Student: The target is a DUF4440 domain-containing protein, with this sequence: MSNQMDQAIQSVIDLHVLIENVFTGKNAEQSLSPLLDSFDQNFKMVTVQGHSIGFAEVNSLFSQNIGKKPSLKINIIKNTALYEFENYCWVQYQEHQQTDETETVRTSTACIRVEDKKCSWVYLHETLVPSS

The starting design is a 65-residue minibinder: NFYYNFSRDDFWEELTILEAKLKNLWENGEASEEELREIAEDWMEIYGDEEFREKAEEFLEELLQ

Structure prediction before any mutation:
Amino acid sequence: MSNQMDQAIQSVIDLHVLIENVFTGKNAEQSLSPLLDSFDQNFKMVTVQGHSIGFAEVNSLFSQNIGKKPSLKINIIKNTALYEFENYCWVQYQEHQQTDETETVRTSTACIRVEDKKCSWVYLHETLVPSS
Amino acid sequence: NFYYNFSRDDFWEELTILEAKLKNLWENGEASEEELREIAEDWMEIYGDEEFREKAEEFLEELLQ
């Protein structure tokens, strides 16, 4: 595994720590700016509901929903290198989310650009893993 | 029922995302009033939640004025 791919793989874990902090409200003031800075200004994603959204929507999501999931726990599972070309790394992982009300698993594919020590998320596609 | 369960945990996230999407499309001239209403209706139908519908419709009316 290349050094940049190691950084991209670690970025999956780091991003979700920041997300959990923002949604739980635990250390949210110190986490919001680094969280938003992790996304490229041209970031695009497809949500589990099939919605195409960009950075403006992601910014609103995190900025307007601080502390809205105080019991949220996020665990990253099966964090896998897929492909790299130039300084773009494609990774696939599963995200287990649990609150007092819900428990879900998402399979997600992301493209992360690595420049020196900085990872910038440029694409994310999430699918919901069926429960049964 | 495989589609998914709509919970209060999801309510504010989904509403925030919808509102941001409608605003961005409208302000950039990327969608007509009818297209915005169709997008909002599609989301309302997916969730089947009366409060979500009310909030989304209120936002849409304010945006389009």

How does it sit?

Tutor: Its first helix does most of the touching. Binder E13 forms a salt bridge with target K69, T16 hydrogen-bonds to target N65, I17 rests against target I53 and L61, and K21 hydrogen-bonds to the backbone of target S52. From the second helix, W43 and Y47 reach target H51. Every structure and binding outcome here is computed; none is measured. Each mutant is compared with the baseline, the best design so far.

Student: What does W43→Y/I46→T do? W43 lies against target H51 and hydrogen-bonds to it, while I46 only grazes it.

Tutor: It is expected to enhance affinity, and becomes the baseline. Y43 stays against H51 without the hydrogen bond, and T46 remains marginal. These contacts don't explain the gain.

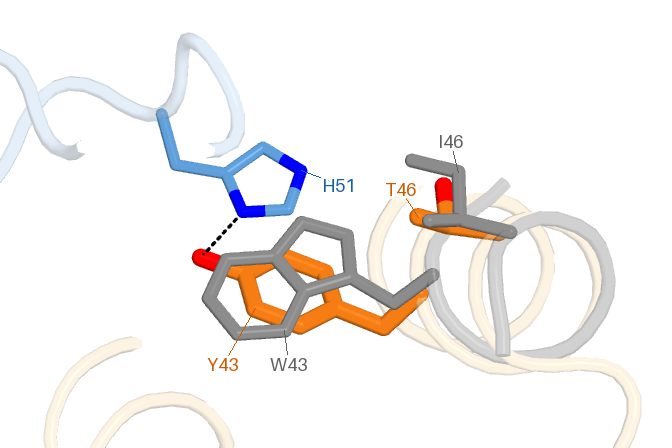
W43→Y/I46→T beside target H51, with old side chains gray, new ones orange and target residues blue. The close-ups each come from a single predicted structure, whose polar contacts are dashed; the description keeps to bonds found in a majority of the models.

Student: And D9→E/I17→E? In this baseline, D9 touches target K69 near the like-charged target E101, and I17 brushes target I53 and E57.

Tutor: The mutant scores below the baseline and has no reliable pose. I suspect E17, which would put a negative charge near greasy I53 and acidic E57, but the substitutions aren't separated.

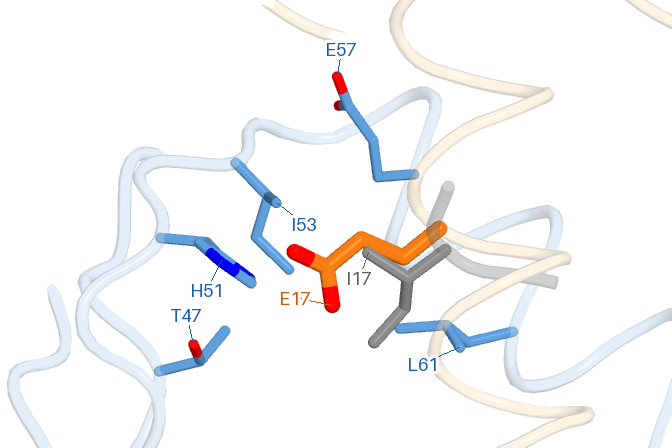
I17→E with target T47, H51, I53, E57 and L61.

Student: What about I17→L alone, from the same light contact with target I53 and E57?

Tutor: It is predicted to bind more tightly, so we keep it. L17 settles against target I53, E57 and L61. Leucine branches farther from the backbone than isoleucine, which probably lets it fill this largely hydrophobic patch better.

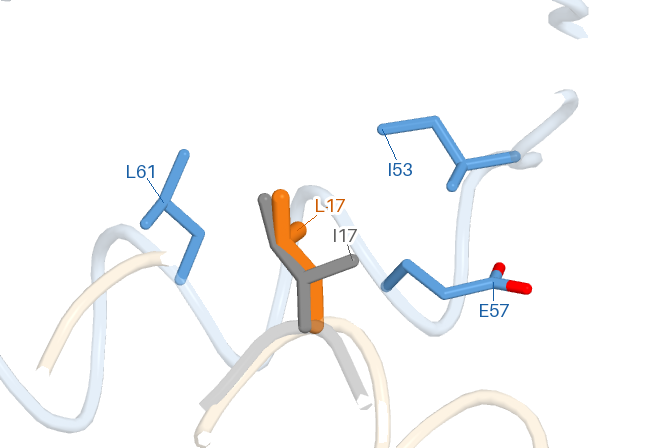
I17→L with target I53, E57 and L61.

Student: Take Y3→H/K21→Q. Y3 has no lasting target contact; K21 bonds to the backbone of target S52 and forms a salt bridge with target E57.

Tutor: The modelled interface deteriorates. H3 makes no steady contact either. Q21 keeps the backbone bond and still touches E57, but a neutral amide cannot form the salt bridge, which may contribute. Binder N24 also leaves target A56, and T46 leaves target H51.

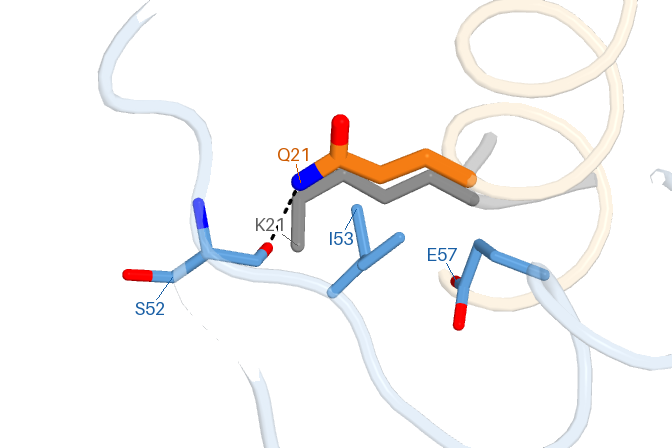
K21→Q with target S52, I53 and E57.

Student: How does D9→Q/K21→R/Y47→S fare? D9 touches target K69, K21 holds target S52 and E57, and Y47 lies against target Q49 and H51.

Tutor: It ranks about level, so the baseline stays. Q9 still touches K69, R21 touches E57 without the hydrogen bond or salt bridge, and S47 loses steady contact. Meanwhile binder E14 meets Q49 and hydrogen-bonds to H51, so gains and losses may cancel.

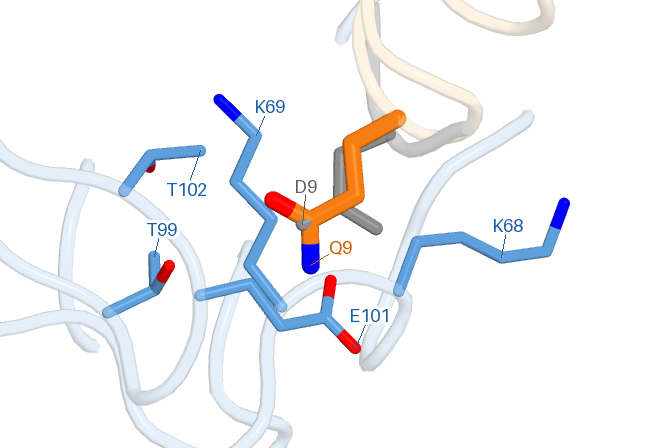
D9→Q with target K68, K69, T99, E101 and T102.

Student: Consider E14→D/Y43→F. E14 skims target Q49, and Y43 rests on target H51.

Tutor: That is expected to reduce affinity. F43 still meets H51, and D14 only brushes Q49 and H51. Elsewhere, K21 loses its salt bridge with target E57 and Y47 leaves Q49, so the cost may be indirect.

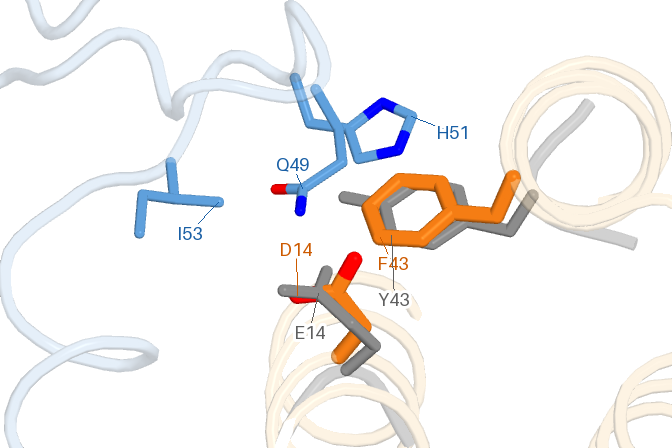
E14→D/Y43→F with target Q49, H51 and I53.

Student: And E13→A/Y43→Q? E13 lies against target L61 and pairs with target K69, while Y43 covers target H51.

Tutor: This one ranks lower, and the pose shifts. A13 hardly reaches target L61 and N65, and Q43 hardly reaches H51. Binder Y4 gains target Q49 and D9 trades K69 for target T99, but L17 slips off target E57 and L61. Removing both a charge pair and a ring probably loosens the fit.

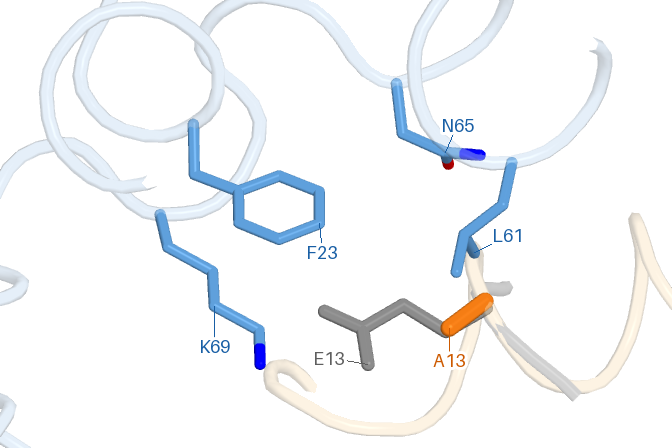
E13→A with target F23, L61, N65 and K69.

Student: What happens with E14→N/Y43→W? Again, E14 is just within reach of target Q49, and Y43 sits on target H51.

Tutor: The modelled interface improves, giving a new baseline, although K21 loses its salt bridge with target E57. N14 stays peripheral, while W43 spans target H51 and I53. The broader ring may help, but an earlier mutant improved while giving up tryptophan here, so its neighbours may matter too.

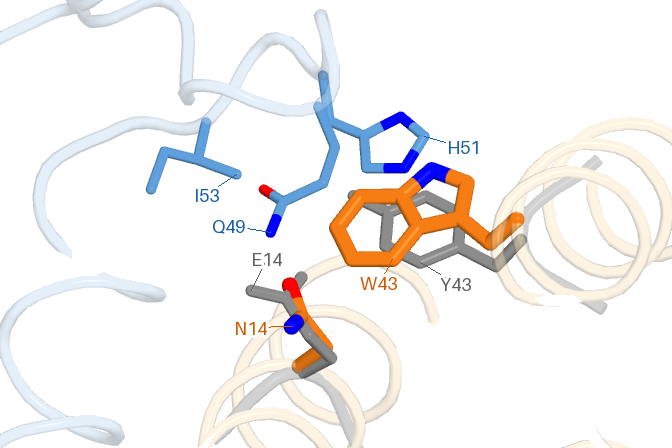
E14→N/Y43→W with target Q49, H51 and I53.

Student: Then N24→Q/W43→H? N24 lightly touches target A56, and W43 covers target H51 and I53.

Tutor: It scores far below the baseline, and no pose can be trusted. A smaller, more polar histidine plausibly covers that surface poorly, though Q24 could share the blame.

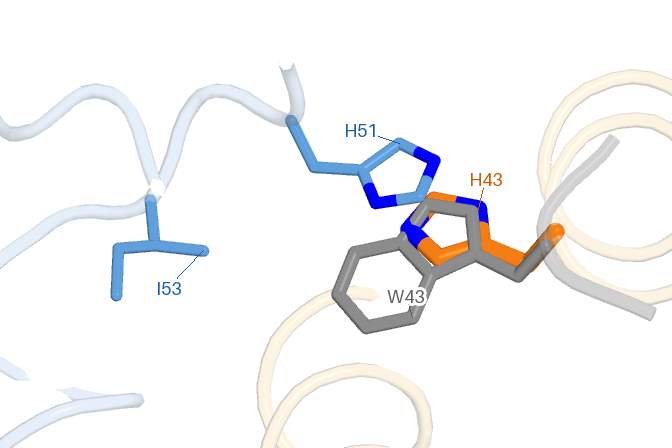
W43→H with target H51 and I53.

Student: How about F2→Y/D9→E? F2 makes no steady target contact, and D9 touches target K69.

Tutor: It ranks higher and is carried forward. Y2 has no steady contact either, and E9 touches K69 while lying near the negative charge of target E101. The contacts offer no clear reason. Still, E9 is evidently tolerated, which strengthens my earlier suspicion of E17.

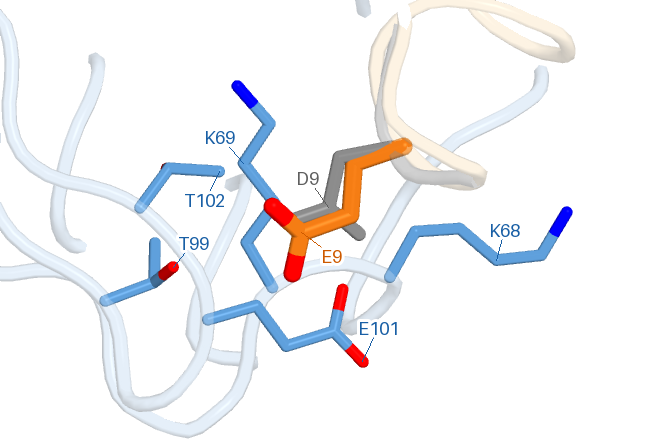
D9→E with target K68, K69, T99, E101 and T102.

Student: What of E9→D/E19→K? E9 sits against target K69 near target E101, and E19 has no regular partner on the target.

Tutor: Predicted affinity is essentially unchanged, so neither is kept. D9 retains K69 without the close approach to E101, K19 finds no partner, and binder E13 loses some packing against K69. Position 9 seems to accept either acid.

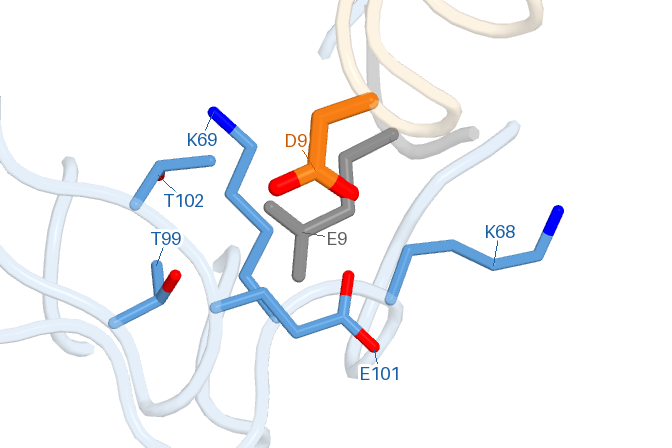
E9→D with target K68, K69, T99, E101 and T102.

Student: Now E9→D/W12→N/E13→D. E9 is still by target K69 and E101, W12 grazes target N65, and E13 touches target L61 and K69, forming a salt bridge with the lysine.

Tutor: This mutant is predicted to bind more tightly and takes over as baseline. D9 keeps K69 while avoiding E101, N12 has no steady contact, and D13 preserves the L61 contact and the salt bridge. Shorter acids may suit this spot, or shedding a little-used tryptophan may help; no substitution gets sole credit.

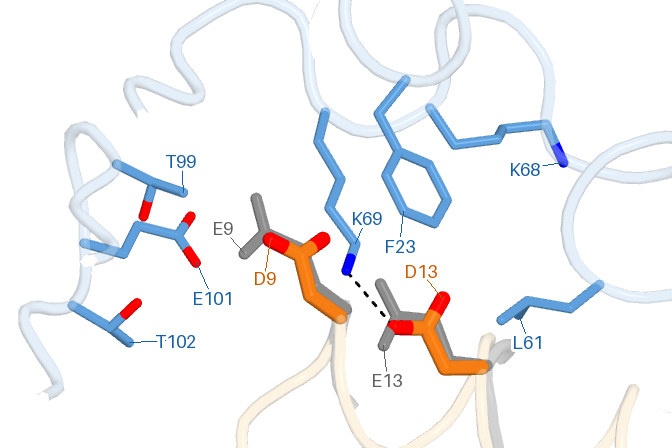
E9→D/E13→D with target F23, L61, K68, K69, T99, E101 and T102.

Student: What about L17→I/K21→E? L17 nestles among target I53, E57 and L61; K21 touches E57 and bonds to the backbone of target S52.

Tutor: It is expected to reduce affinity sharply. I17 retains only I53, and E21 loses the backbone bond and scarcely meets E57. Binder N24, W43 and T46 lose target A56, I53 and H51, respectively. Poorer packing probably combines with an acid that cannot donate that hydrogen bond and repels E57.

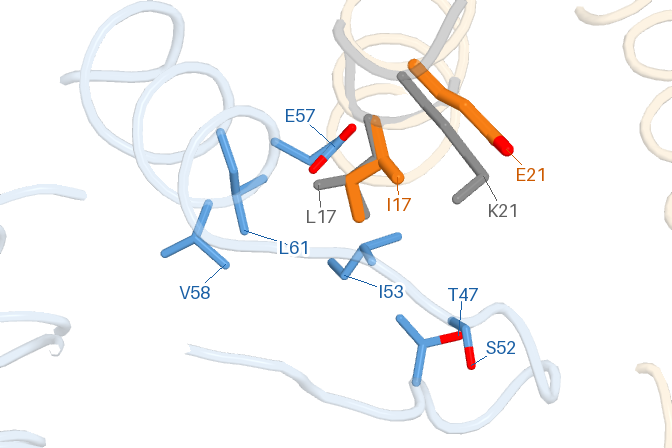
L17→I/K21→E with target T47, S52, I53, E57, V58 and L61.

Student: And E19→K/Y47→A? E19 lacks a steady target contact, whereas Y47 lies against target Q49 and H51 and hydrogen-bonds to the histidine.

Tutor: It scores above the baseline, and both substitutions stay. Neither new residue holds the target, but binder T46 now meets Q49. Removing the ring may let T46 settle closer, though K19 could contribute. With the earlier serine mutant, this suggests Y47 is dispensable despite its contacts.

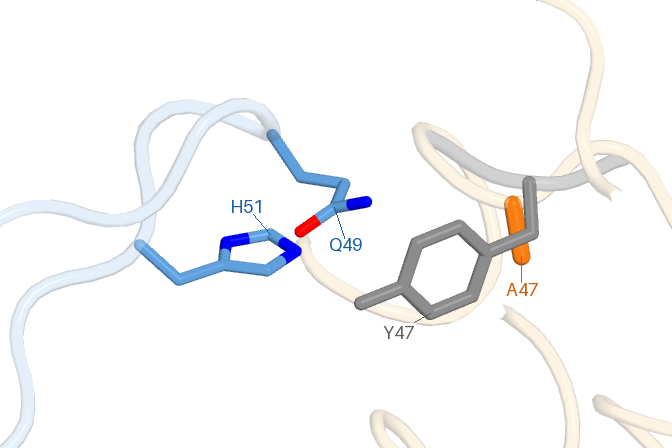
Y47→A with target Q49 and H51.

Student: How does N1→Q/A20→V compare? N1 brushes target L128, and A20 sits against target E57.

Tutor: It is predicted to bind more weakly. Q1 grazes target P130, and V20 touches target A56, E57 and S60, but binder T16 loses target Q64 and N24 loses A56. Valine may wedge the helix away, gaining contact at its neighbours' expense.

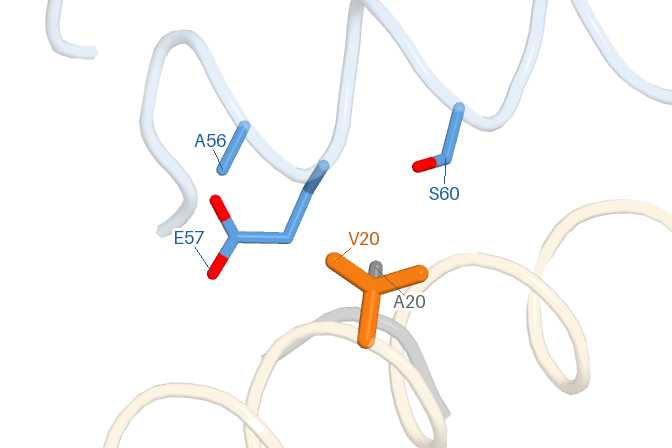
A20→V with target A56, E57 and S60.

Student: What does D42→R do? D42 only just reaches target H51.

Tutor: It scores about the same, and the baseline stands. R42 is equally marginal at H51, so this position is probably too peripheral for a charge reversal to matter.

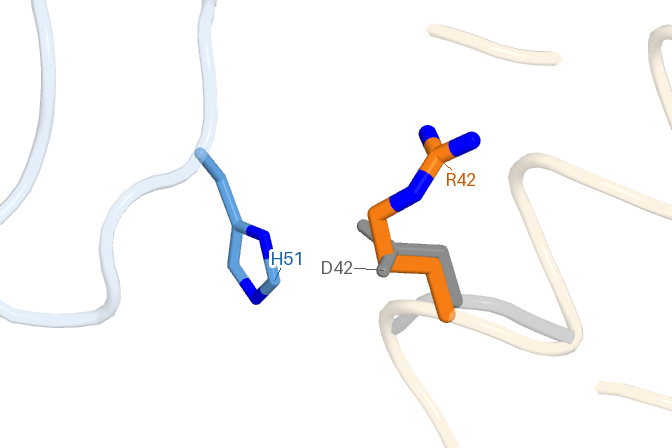
D42→R with target H51.

Student: Take D13→Q/L17→G. D13 touches target L61 and pairs with target K69; L17 fills the space by target I53, E57 and L61.

Tutor: The mutant ranks far lower, with no dependable pose. Glutamine cannot form the salt bridge, while glycine removes the hydrophobic side chain and tends to destabilize helices. Either could account for the drop.

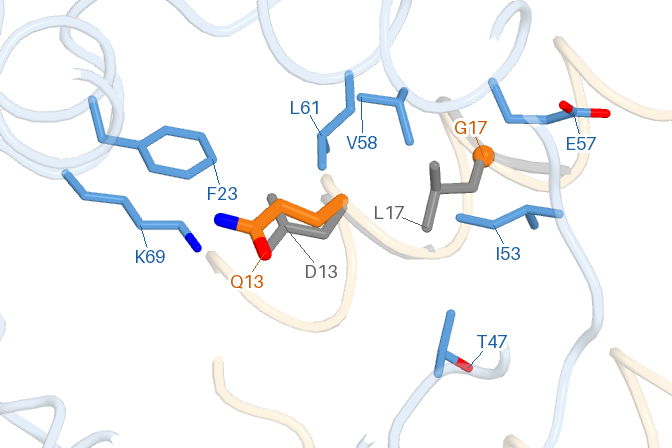
D13→Q/L17→G, laid onto the baseline's pose, with target F23, T47, I53, E57, V58, L61 and K69.

Student: And D13→W/L17→I, starting from those same contacts with target K69, L61, I53 and E57?

Tutor: The modelled interface deteriorates badly. W13 touches target F23, L61 and K69 but makes no salt bridge, and I17 keeps I53 and E57 but loses L61. Added bulk apparently cannot make up for losing the charge pair and leucine's fit.

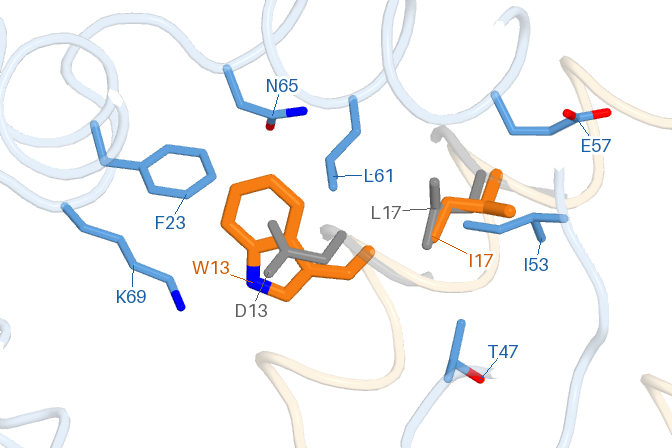
D13→W/L17→I with target F23, T47, I53, E57, L61, N65 and K69.

Student: Which design comes out best overall?

Tutor: The baseline reached with E19→K/Y47→A. It ranks far above the start and has a confidently predicted interface. Its net changes are F2→Y/W12→N/E13→D/E14→N/I17→L/E19→K/I46→T/Y47→A, giving: NYYYNFSRDDFNDNLTLLKAKLKNLWENGEASEEELREIAEDWMETAGDEEFREKAEEFLEELLQ

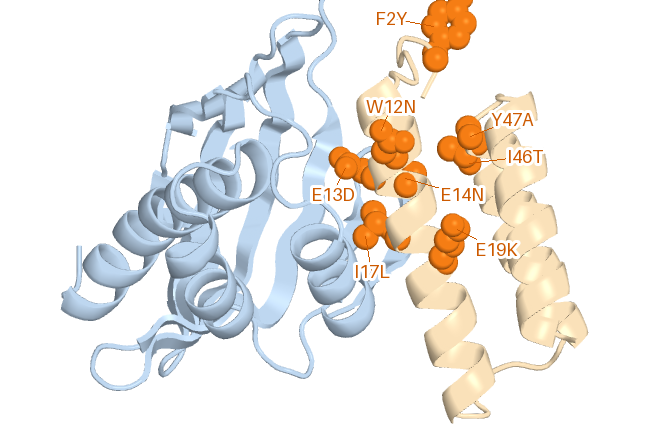
The final complex, with the target pale blue, the binder pale orange and side chains that differ from the start as orange spheres.

Student: So what does this target want from a binder?

Tutor: The predictions favor leucine at binder position 17, against target I53, E57 and L61; this is the one gain traced to a single substitution. Around it, they favor an acid at 13 to pair with target K69, a small residue at 20 beside target E57, and lysine at 21 to reach the backbone of target S52. Binder T16 meets target S60, Q64 and N65, though it is never varied, and N24 touches target A56.

On the second helix, they favor tryptophan or tyrosine at 43 over target H51, with tryptophan also reaching target I53. T46 meets target Q49 and H51, and 47 can be small. Positions 9, 19 and 42 appear tolerant.

The predictions argue against glycine, glutamate or isoleucine at 17, losing the acid at 13, an acid at 21, extra bulk at 20 and smaller polar residues at 43. Most of those warnings come from combined substitutions, so each remains an inference.